# Two helices against the molybdopterin synthase sulfur carrier subunit

The binder covered a largely hydrophobic patch of strands and loops on the molybdopterin synthase sulfur carrier subunit of jawed vertebrates. Charged side chains bordered this patch, and the target's proline-containing C-terminal tail ran along one side.

Target sequence: MCGSVVFFFSRPRSPDRRLFPAQVSVLYFARSAELAGLRCETLSVPRQITSLQLWEEIVKIHPRLAVIRDQVVFAVQQEYVLLGDQLLVLQPGDEVAIIPPISGG

Starting binder, a 70-residue miniprotein: SPEADEEELRMLRRVLRMLRRAARRLERAIRNADGAARDELLEELRRVRRIEREYEAAYDAQARRVRRQQ

Modelled complex:
Amino acid sequence: MCGSVVFFFSRPRSPDRRLFPAQVSVLYFARSAELAGLRCETLSVPRQITSLQLWEEIVKIHPRLAVIRDQVVFAVQQEYVLLGDQLLVLQPGDEVAIIPPISGG
Amino acid sequence: SPEADEEELRMLRRVLRMLRRAARRLERAIRNADGAARDELLEELRRVRRIEREYEAAYDAQARRVRRQQ
């Protein structure tokens, strides 16, 4: 299915994995699972993407998540990530966790 | 089910590890920051610590639930 002929053209350094999308798992906890309507799903995203851009891709799928943007802890491969211009390099199978407060109020 | 309850406990432990790592990273960043940047990091740390305490309570409750099933 995928071609193996890409290297017939001029080649800088070895394969740049940033050019191919990664399949990542998004895990939703507490209110984020309620707003998304599921606890886990797989997304295909660019391997190189800012943390804010990744959040925005998730919100496109689950617009209701926008209401908790400032409340969640965002983690990629169990490492805390500030939403913003921080560049992420994602690998297939990476986990993205959306961790909101438990108590609503 | 006992299997689902144990899985929930494992997931809560995993979330707590992530929140504790987040707090440690913020504490390091705060030591190297000043002015408005430091104030923003302090507010973020307070938020993360509040969330951590909530998940600690959830973990403790779930751990008791699992123990009662054994």
């Amino acid at each position: 299915m995928c071609g193996s002929v890409v290297f017939f053209f001029s080649r800088p350094r070895s394969p740049d994995r940033r050019l191919f999308p990664a399949q990542v798992s998004v895990l939703y906890f507490a209110r984020s699972a309620e707003l998304a309507g599921l606890r886990c799903e797989t997304l295909s995203v660019p391997r190189q993407i800012t943390s804010l851009q990744l959040w925005e891709e998730i919100v496109k799928i689950h617009p209701r998540l926008a209401v908790i943007r400032d409340q969640v802890v965002f983690a990629v491969q169990q490492e805390y990530v500030l939403l913003g211009d921080q560049l992420l390099v994602l690998q297939p199978g990476d986990e993205v966790a959306i961790i909101p407060p438990i108590s609503g109020g | 089910s006992p299997e689902a309850d144990e899985e929930e406990l494992r997931m809560l432990r995993r979330v707590l590890r992530m929140l504790r790592r987040a707090a440690r990273r913020l504490e390091r960043a705060i030591r190297n920051a000043d002015g408005a940047a430091r104030d923003e990091l302090l507010e973020e740390l307070r938020r993360v610590r509040r969330i951590e305490r909530e998940y600690e309570a959830a973990y403790d409750a779930q751990a008791r639930r699992v123990r009662r099933q054994q």

All structures were computer models, and every effect on binding was predicted from them, not measured. Each variant was built from and compared with the current lead, initially the starting binder.

## The charged rim and the central patch

My read on E8N/R21E/A58L was a probable loss in predicted affinity. On binder helix 1, E8 and R21 had formed salt bridges with target R39 and E79, and both bridges disappeared. On helix 2, L58 leaned more firmly against target I102, apparently too little to compensate.

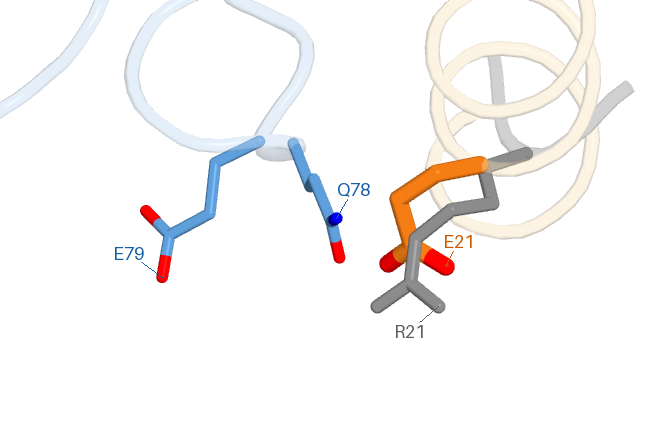
R21E beside target Q78 and E79, with the old side chain in gray, the new one in orange and target residues in blue. In every panel, a dashed line is a polar contact in that particular model; a bond that most other predictions lack is treated as absent in the text.

With A22D/Y55T, predicted recognition of the target deteriorated sharply. Binder A22 had rested against target Y80, while Y55 had covered target I99 and I102 and hydrogen-bonded to the P100 backbone. The variant could not be placed reliably, so a buried charge and a lost aromatic ring were only possible explanations.

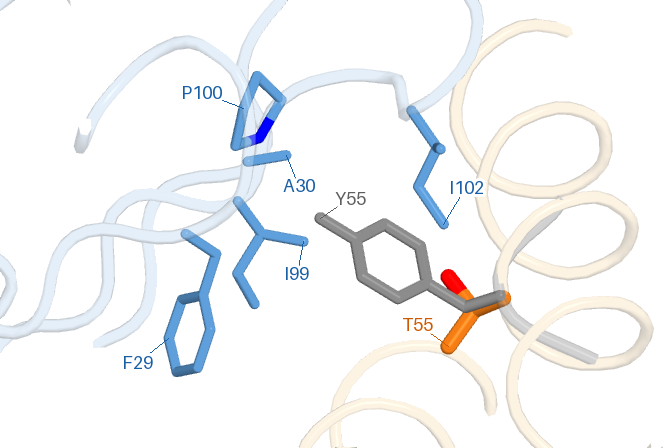
Y55T, laid onto the earlier design's pose, near target I99, P100 and I102.

M11S/M18I/E54Q raised predicted affinity greatly and became the current lead. Binder S11 gave up methionine's close fit against target F29. The branched I18 kept target Q78 and I99 and traded A97 for A75. Q54 shed a charge and a hydrogen bond to target S103 but kept its hold on P101 and I102. These modest changes did not readily explain the gain, and no swap could take sole credit.

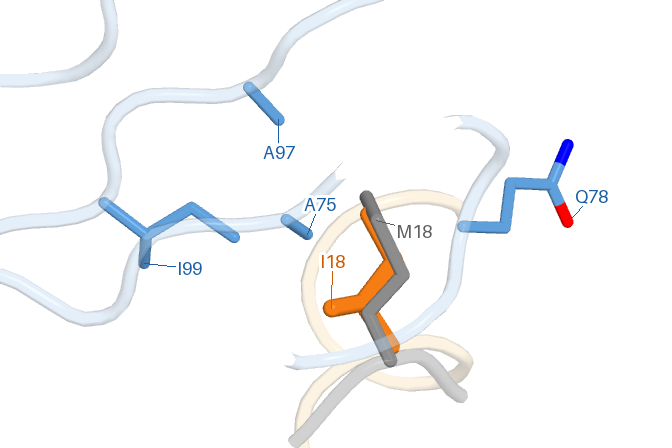
M18I among target A75, Q78, A97 and I99.

For the R14A/R47P variant, modelled binding strength shrank markedly. Binder R14 had touched target L27 and paired with E95, and R47 had hydrogen-bonded to the backbone of target Q71 and V72. Neither replacement kept a steady contact, and proline may also have distorted helix 2.

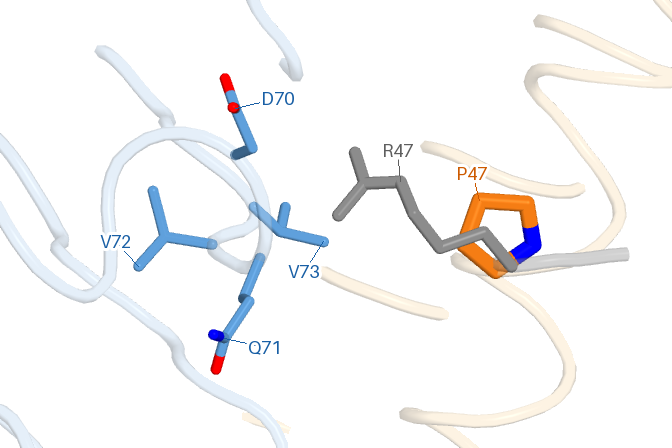
R47P near target D70, Q71, V72 and V73.

I read L19G/R21W as a large loss in predicted affinity. Glycine removed binder L19's hydrophobic contact with target V73 and I99, and it also tends to weaken helices. W21 only grazed target Q78, giving up arginine's hydrogen bond to that backbone and its salt bridge with E79.

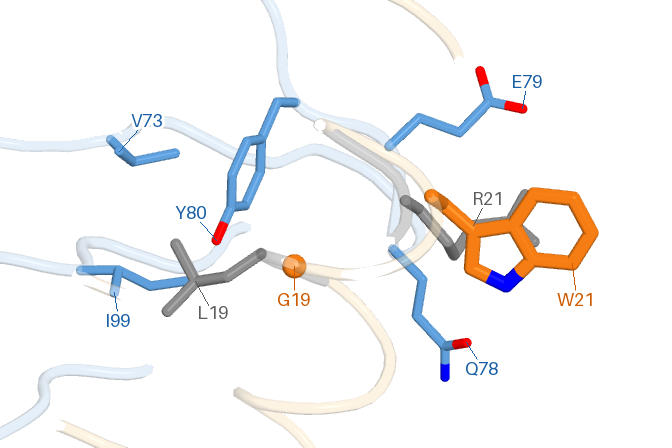
R21W and L19G opposite target V73, Q78, E79 and I99.

## Helix 2 along the target's loops and tail

Recognition was predicted to worsen with R21S/I51M. Binder I51 had touched target P101, and the longer methionine also reached V73, I99 and P100. However, S21 scarcely reached target Q78 or E79, and binder Q54 slipped off P101. Those losses may have outweighed the broader hydrophobic contact.

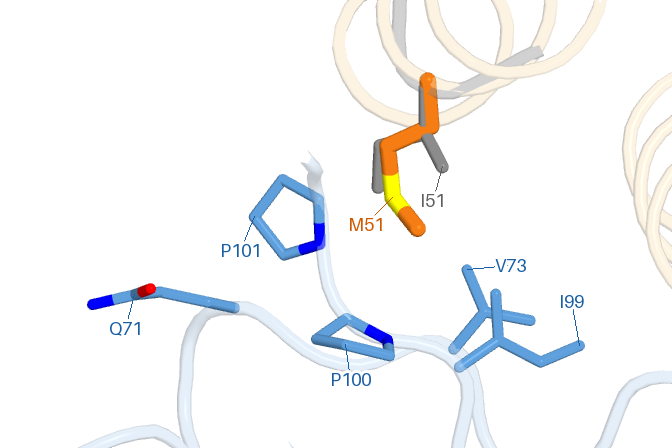
I51M among target V73, I99, P100 and P101.

E8K/Q54L sent predicted affinity far down. Lysine replaced the binder's salt bridge to target R39 with a like charge that made no steady contact. L54 still touched target P101 but lost I102, whose backbone a leucine side chain cannot hydrogen-bond.

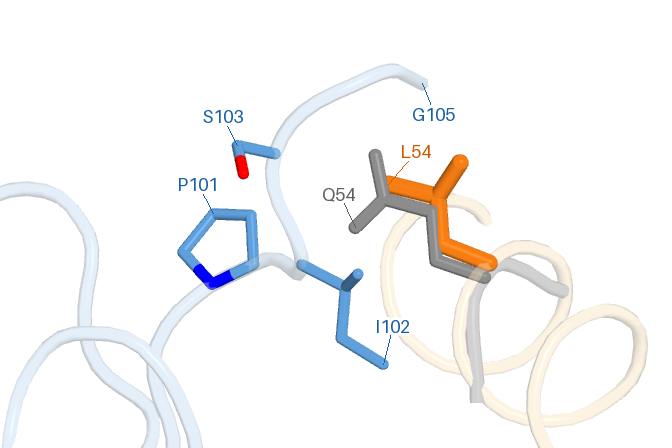
Q54L beside target P101, I102 and S103.

For A37T/R47F, computed binding strength fell steeply. Binder position 37 had no steady target contact before or after. F47 exchanged arginine's backbone hydrogen bonds for nonpolar contact with target V72, V73 and Y80, while binder A22 and R25 lost their hold on Y80. Threonine suits helices less well than alanine, but the contacts did not settle which swap was responsible.

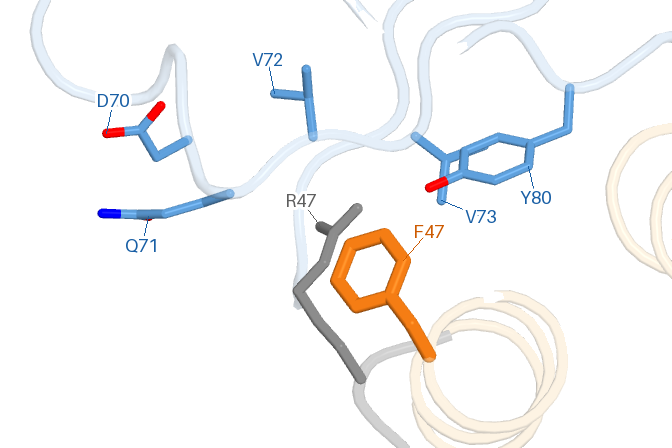
R47F near target V72, V73 and Y80.

My reading of R21K/R28A/R47F was a probable drop in predicted affinity. Binder K21 preserved the salt bridge to target E79 but lost the hydrogen bond to Q78, and position 28 stayed clear of the target. F47 lay against target Q71, V72 and V73 without reaching Y80. Binder E44 also lost its hydrogen bond to Y80, so several small losses may have added up.

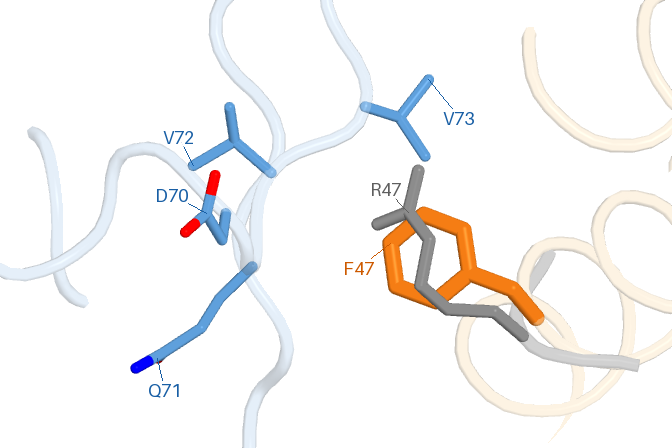
R47F beside target Q71, V72 and V73.

With E44L/R47Q, expected recognition deteriorated. Binder L44 touched target Y80 and L82 but could not keep glutamate's hydrogen bond to Y80. Q47 bonded to the backbone of target D70 and Q71 instead of Q71 and V72. Either change in polar contacts could have contributed.

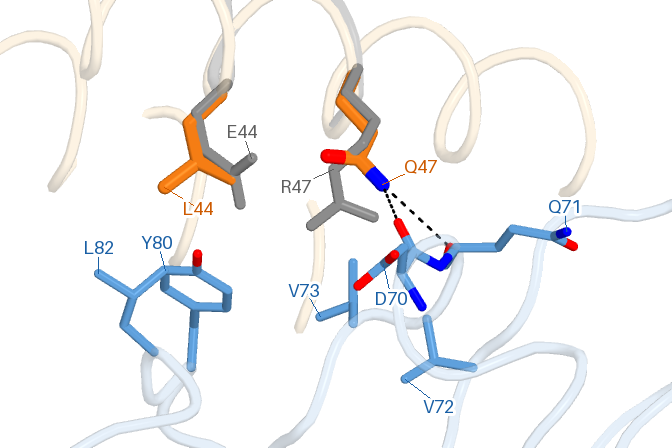
R47Q and E44L near target D70, Q71, V72, Y80 and L82.

## The strand face and the loops around it

E8M/R14Y/A22F left predicted affinity about level, and the current lead stayed. Binder Y14 spread across target M1, L27, F29 and Q78, with a hydrogen bond to E95 replacing the salt bridge. F22 reached target V73 as well as Y80. These additions may have been offset by M8 losing the bridge to target R39, and by binder R25, L26 and E44 losing contacts with Y80.

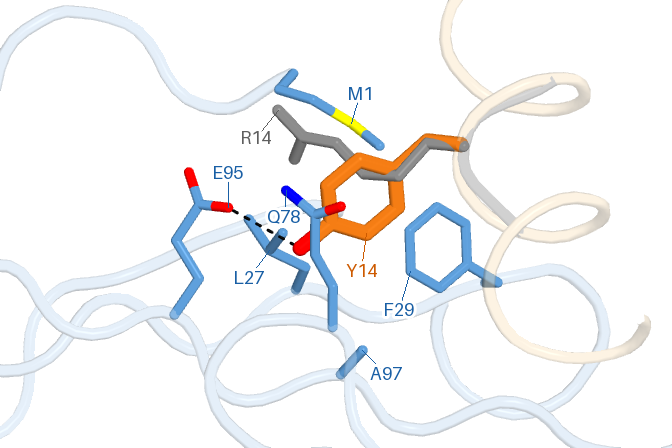
R14Y among target M1, L27, F29, Q78 and E95.

For R47Y/Q54L/A58S, modelled binding strength dropped a long way. Binder Y47 touched and hydrogen-bonded to target Q71 but let go of V72. S58, like alanine, only brushed target I102. L54 again lost I102 and its backbone hydrogen bond, making that loss a recurring suspect, though it was never tested alone.

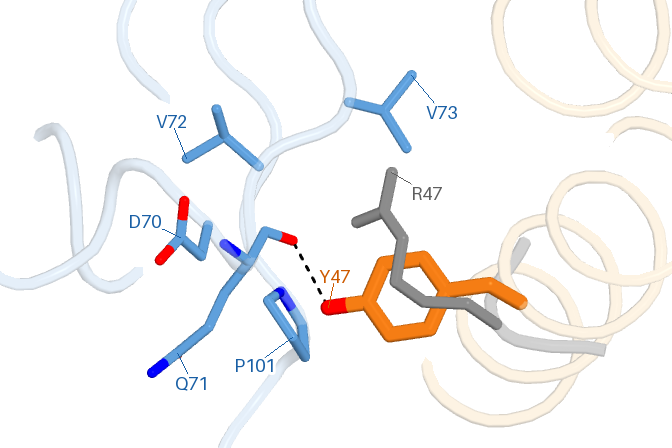
R47Y near target Q71, V72 and V73.

I took I18M/L26A/Y55F to be a large loss in predicted affinity. Binder I18 had nestled among target A75, Q78 and I99, L26 had touched Y80, and Y55 had bonded to the P100 backbone, which a phenylalanine side chain cannot do. No dependable bound arrangement emerged, so the cause stayed uncertain.

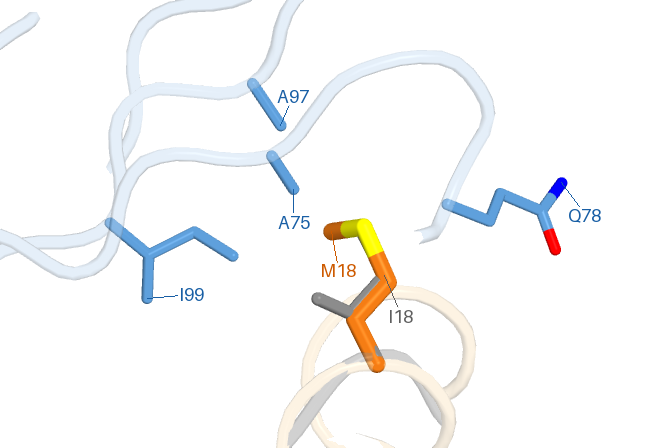
I18M, laid onto the earlier design's pose, among target A75, Q78, A97 and I99.

With V15A/R47F, predicted recognition improved, and this variant became the current lead. The smaller binder A15 kept target F29 but released I99, while F47 settled against target V72, V73 and Y80. Binder E7 and S11 gained a salt bridge and a hydrogen bond to target R39, although R21 lost its bridge to E79. Since R47F had appeared in two weaker variants, its value probably depended on the accompanying swaps. Alanine may have let helix 1 seat differently.

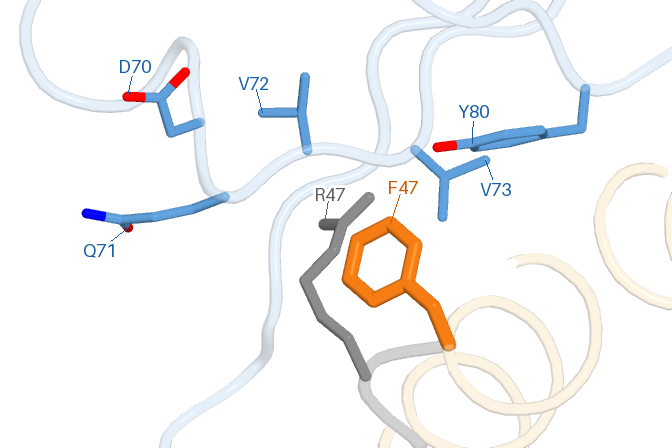
R47F against target V72, V73 and Y80.

## The target's tail and R39

D34G/Y55H kept predicted affinity roughly flat and was not carried forward. Position 34, in the binder's loop, made no steady target contact in either form. H55 still covered target I99 and I102 but lacked the hydrogen bond to P100, suggesting that this bond was dispensable here.

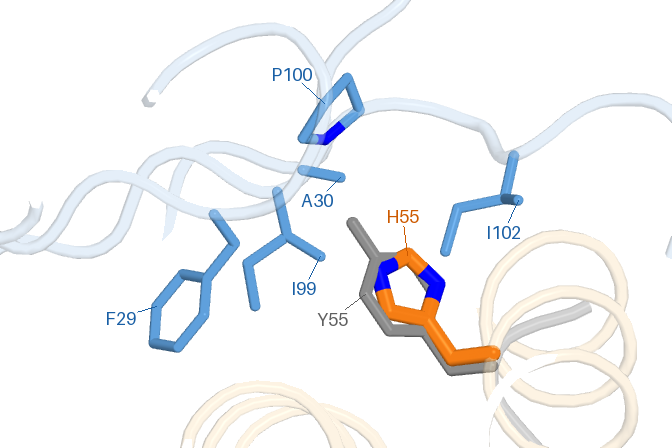
Y55H beside target I99, P100 and I102.

For S11Q/Y55H, computed binding strength held about steady, leaving the current lead in place. Binder Q11 lay against target R39 instead of hydrogen-bonding to it. H55 touched target I99 and I102 and this time kept the P100 backbone bond. Histidine thus seemed an adequate stand-in for tyrosine in both variants.

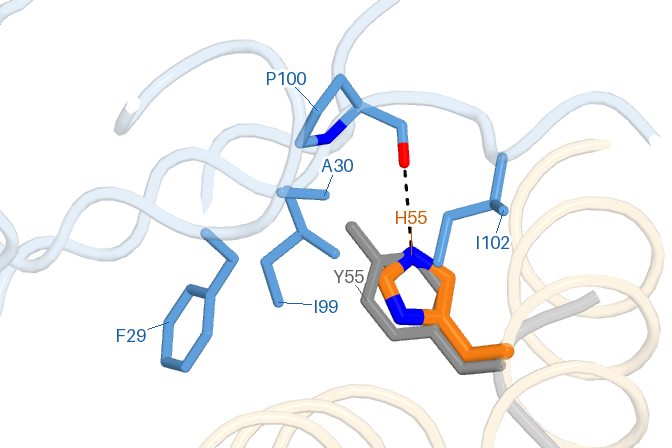
Y55H near target F29, I99, P100 and I102.

## The whole interface

The best design carried M11S/V15A/M18I/R47F/E54Q. It was predicted to bind far better than the starting binder, with a confidently modelled interface.

Final binder: SPEADEEELRSLRRALRILRRAARRLERAIRNADGAARDELLEELRFVRRIERQYEAAYDAQARRVRRQQ

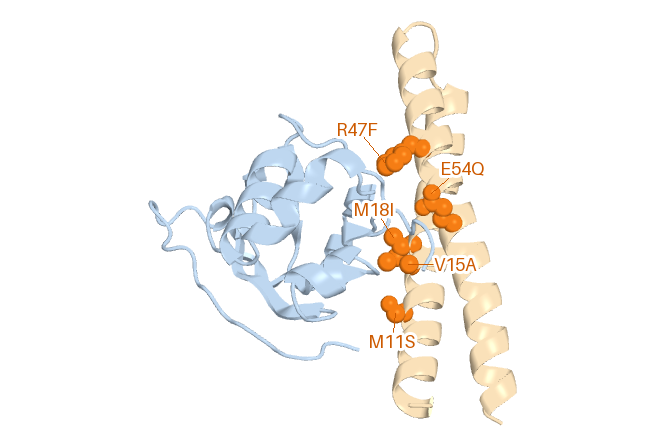
The final complex, with the target in pale blue, the binder in pale orange and side chains that differ from the start as orange spheres.

The predictions favored a closely fitted nonpolar center, with binder A15, I18 and L19 over target F29, V73, A97 and I99. Binder F47, V48 and I51 extended it across target V72, V73, Y80 and P101, though phenylalanine was favored only alongside A15. The target's tail suited a hydrogen-bonding glutamine at binder position 54 and a polar aromatic ring, tyrosine or histidine, at 55.

At the rim, the predictions favored acidic binder E7 and E8 and a small polar S11 toward target R39, with glutamine tolerated at 11. They also favored binder R14 toward target E95, and R21 and R25 along the target's Q77 to E79 loop.

They disfavored variants that placed like charges opposite target R39 or E79, put glycine or proline at helical contact sites, or carried aspartate at binder position 22 or leucine at 54. Because every variant combined swaps, these preferences remained inferences, and added hydrophobic contact did not reliably make up for lost polar partners.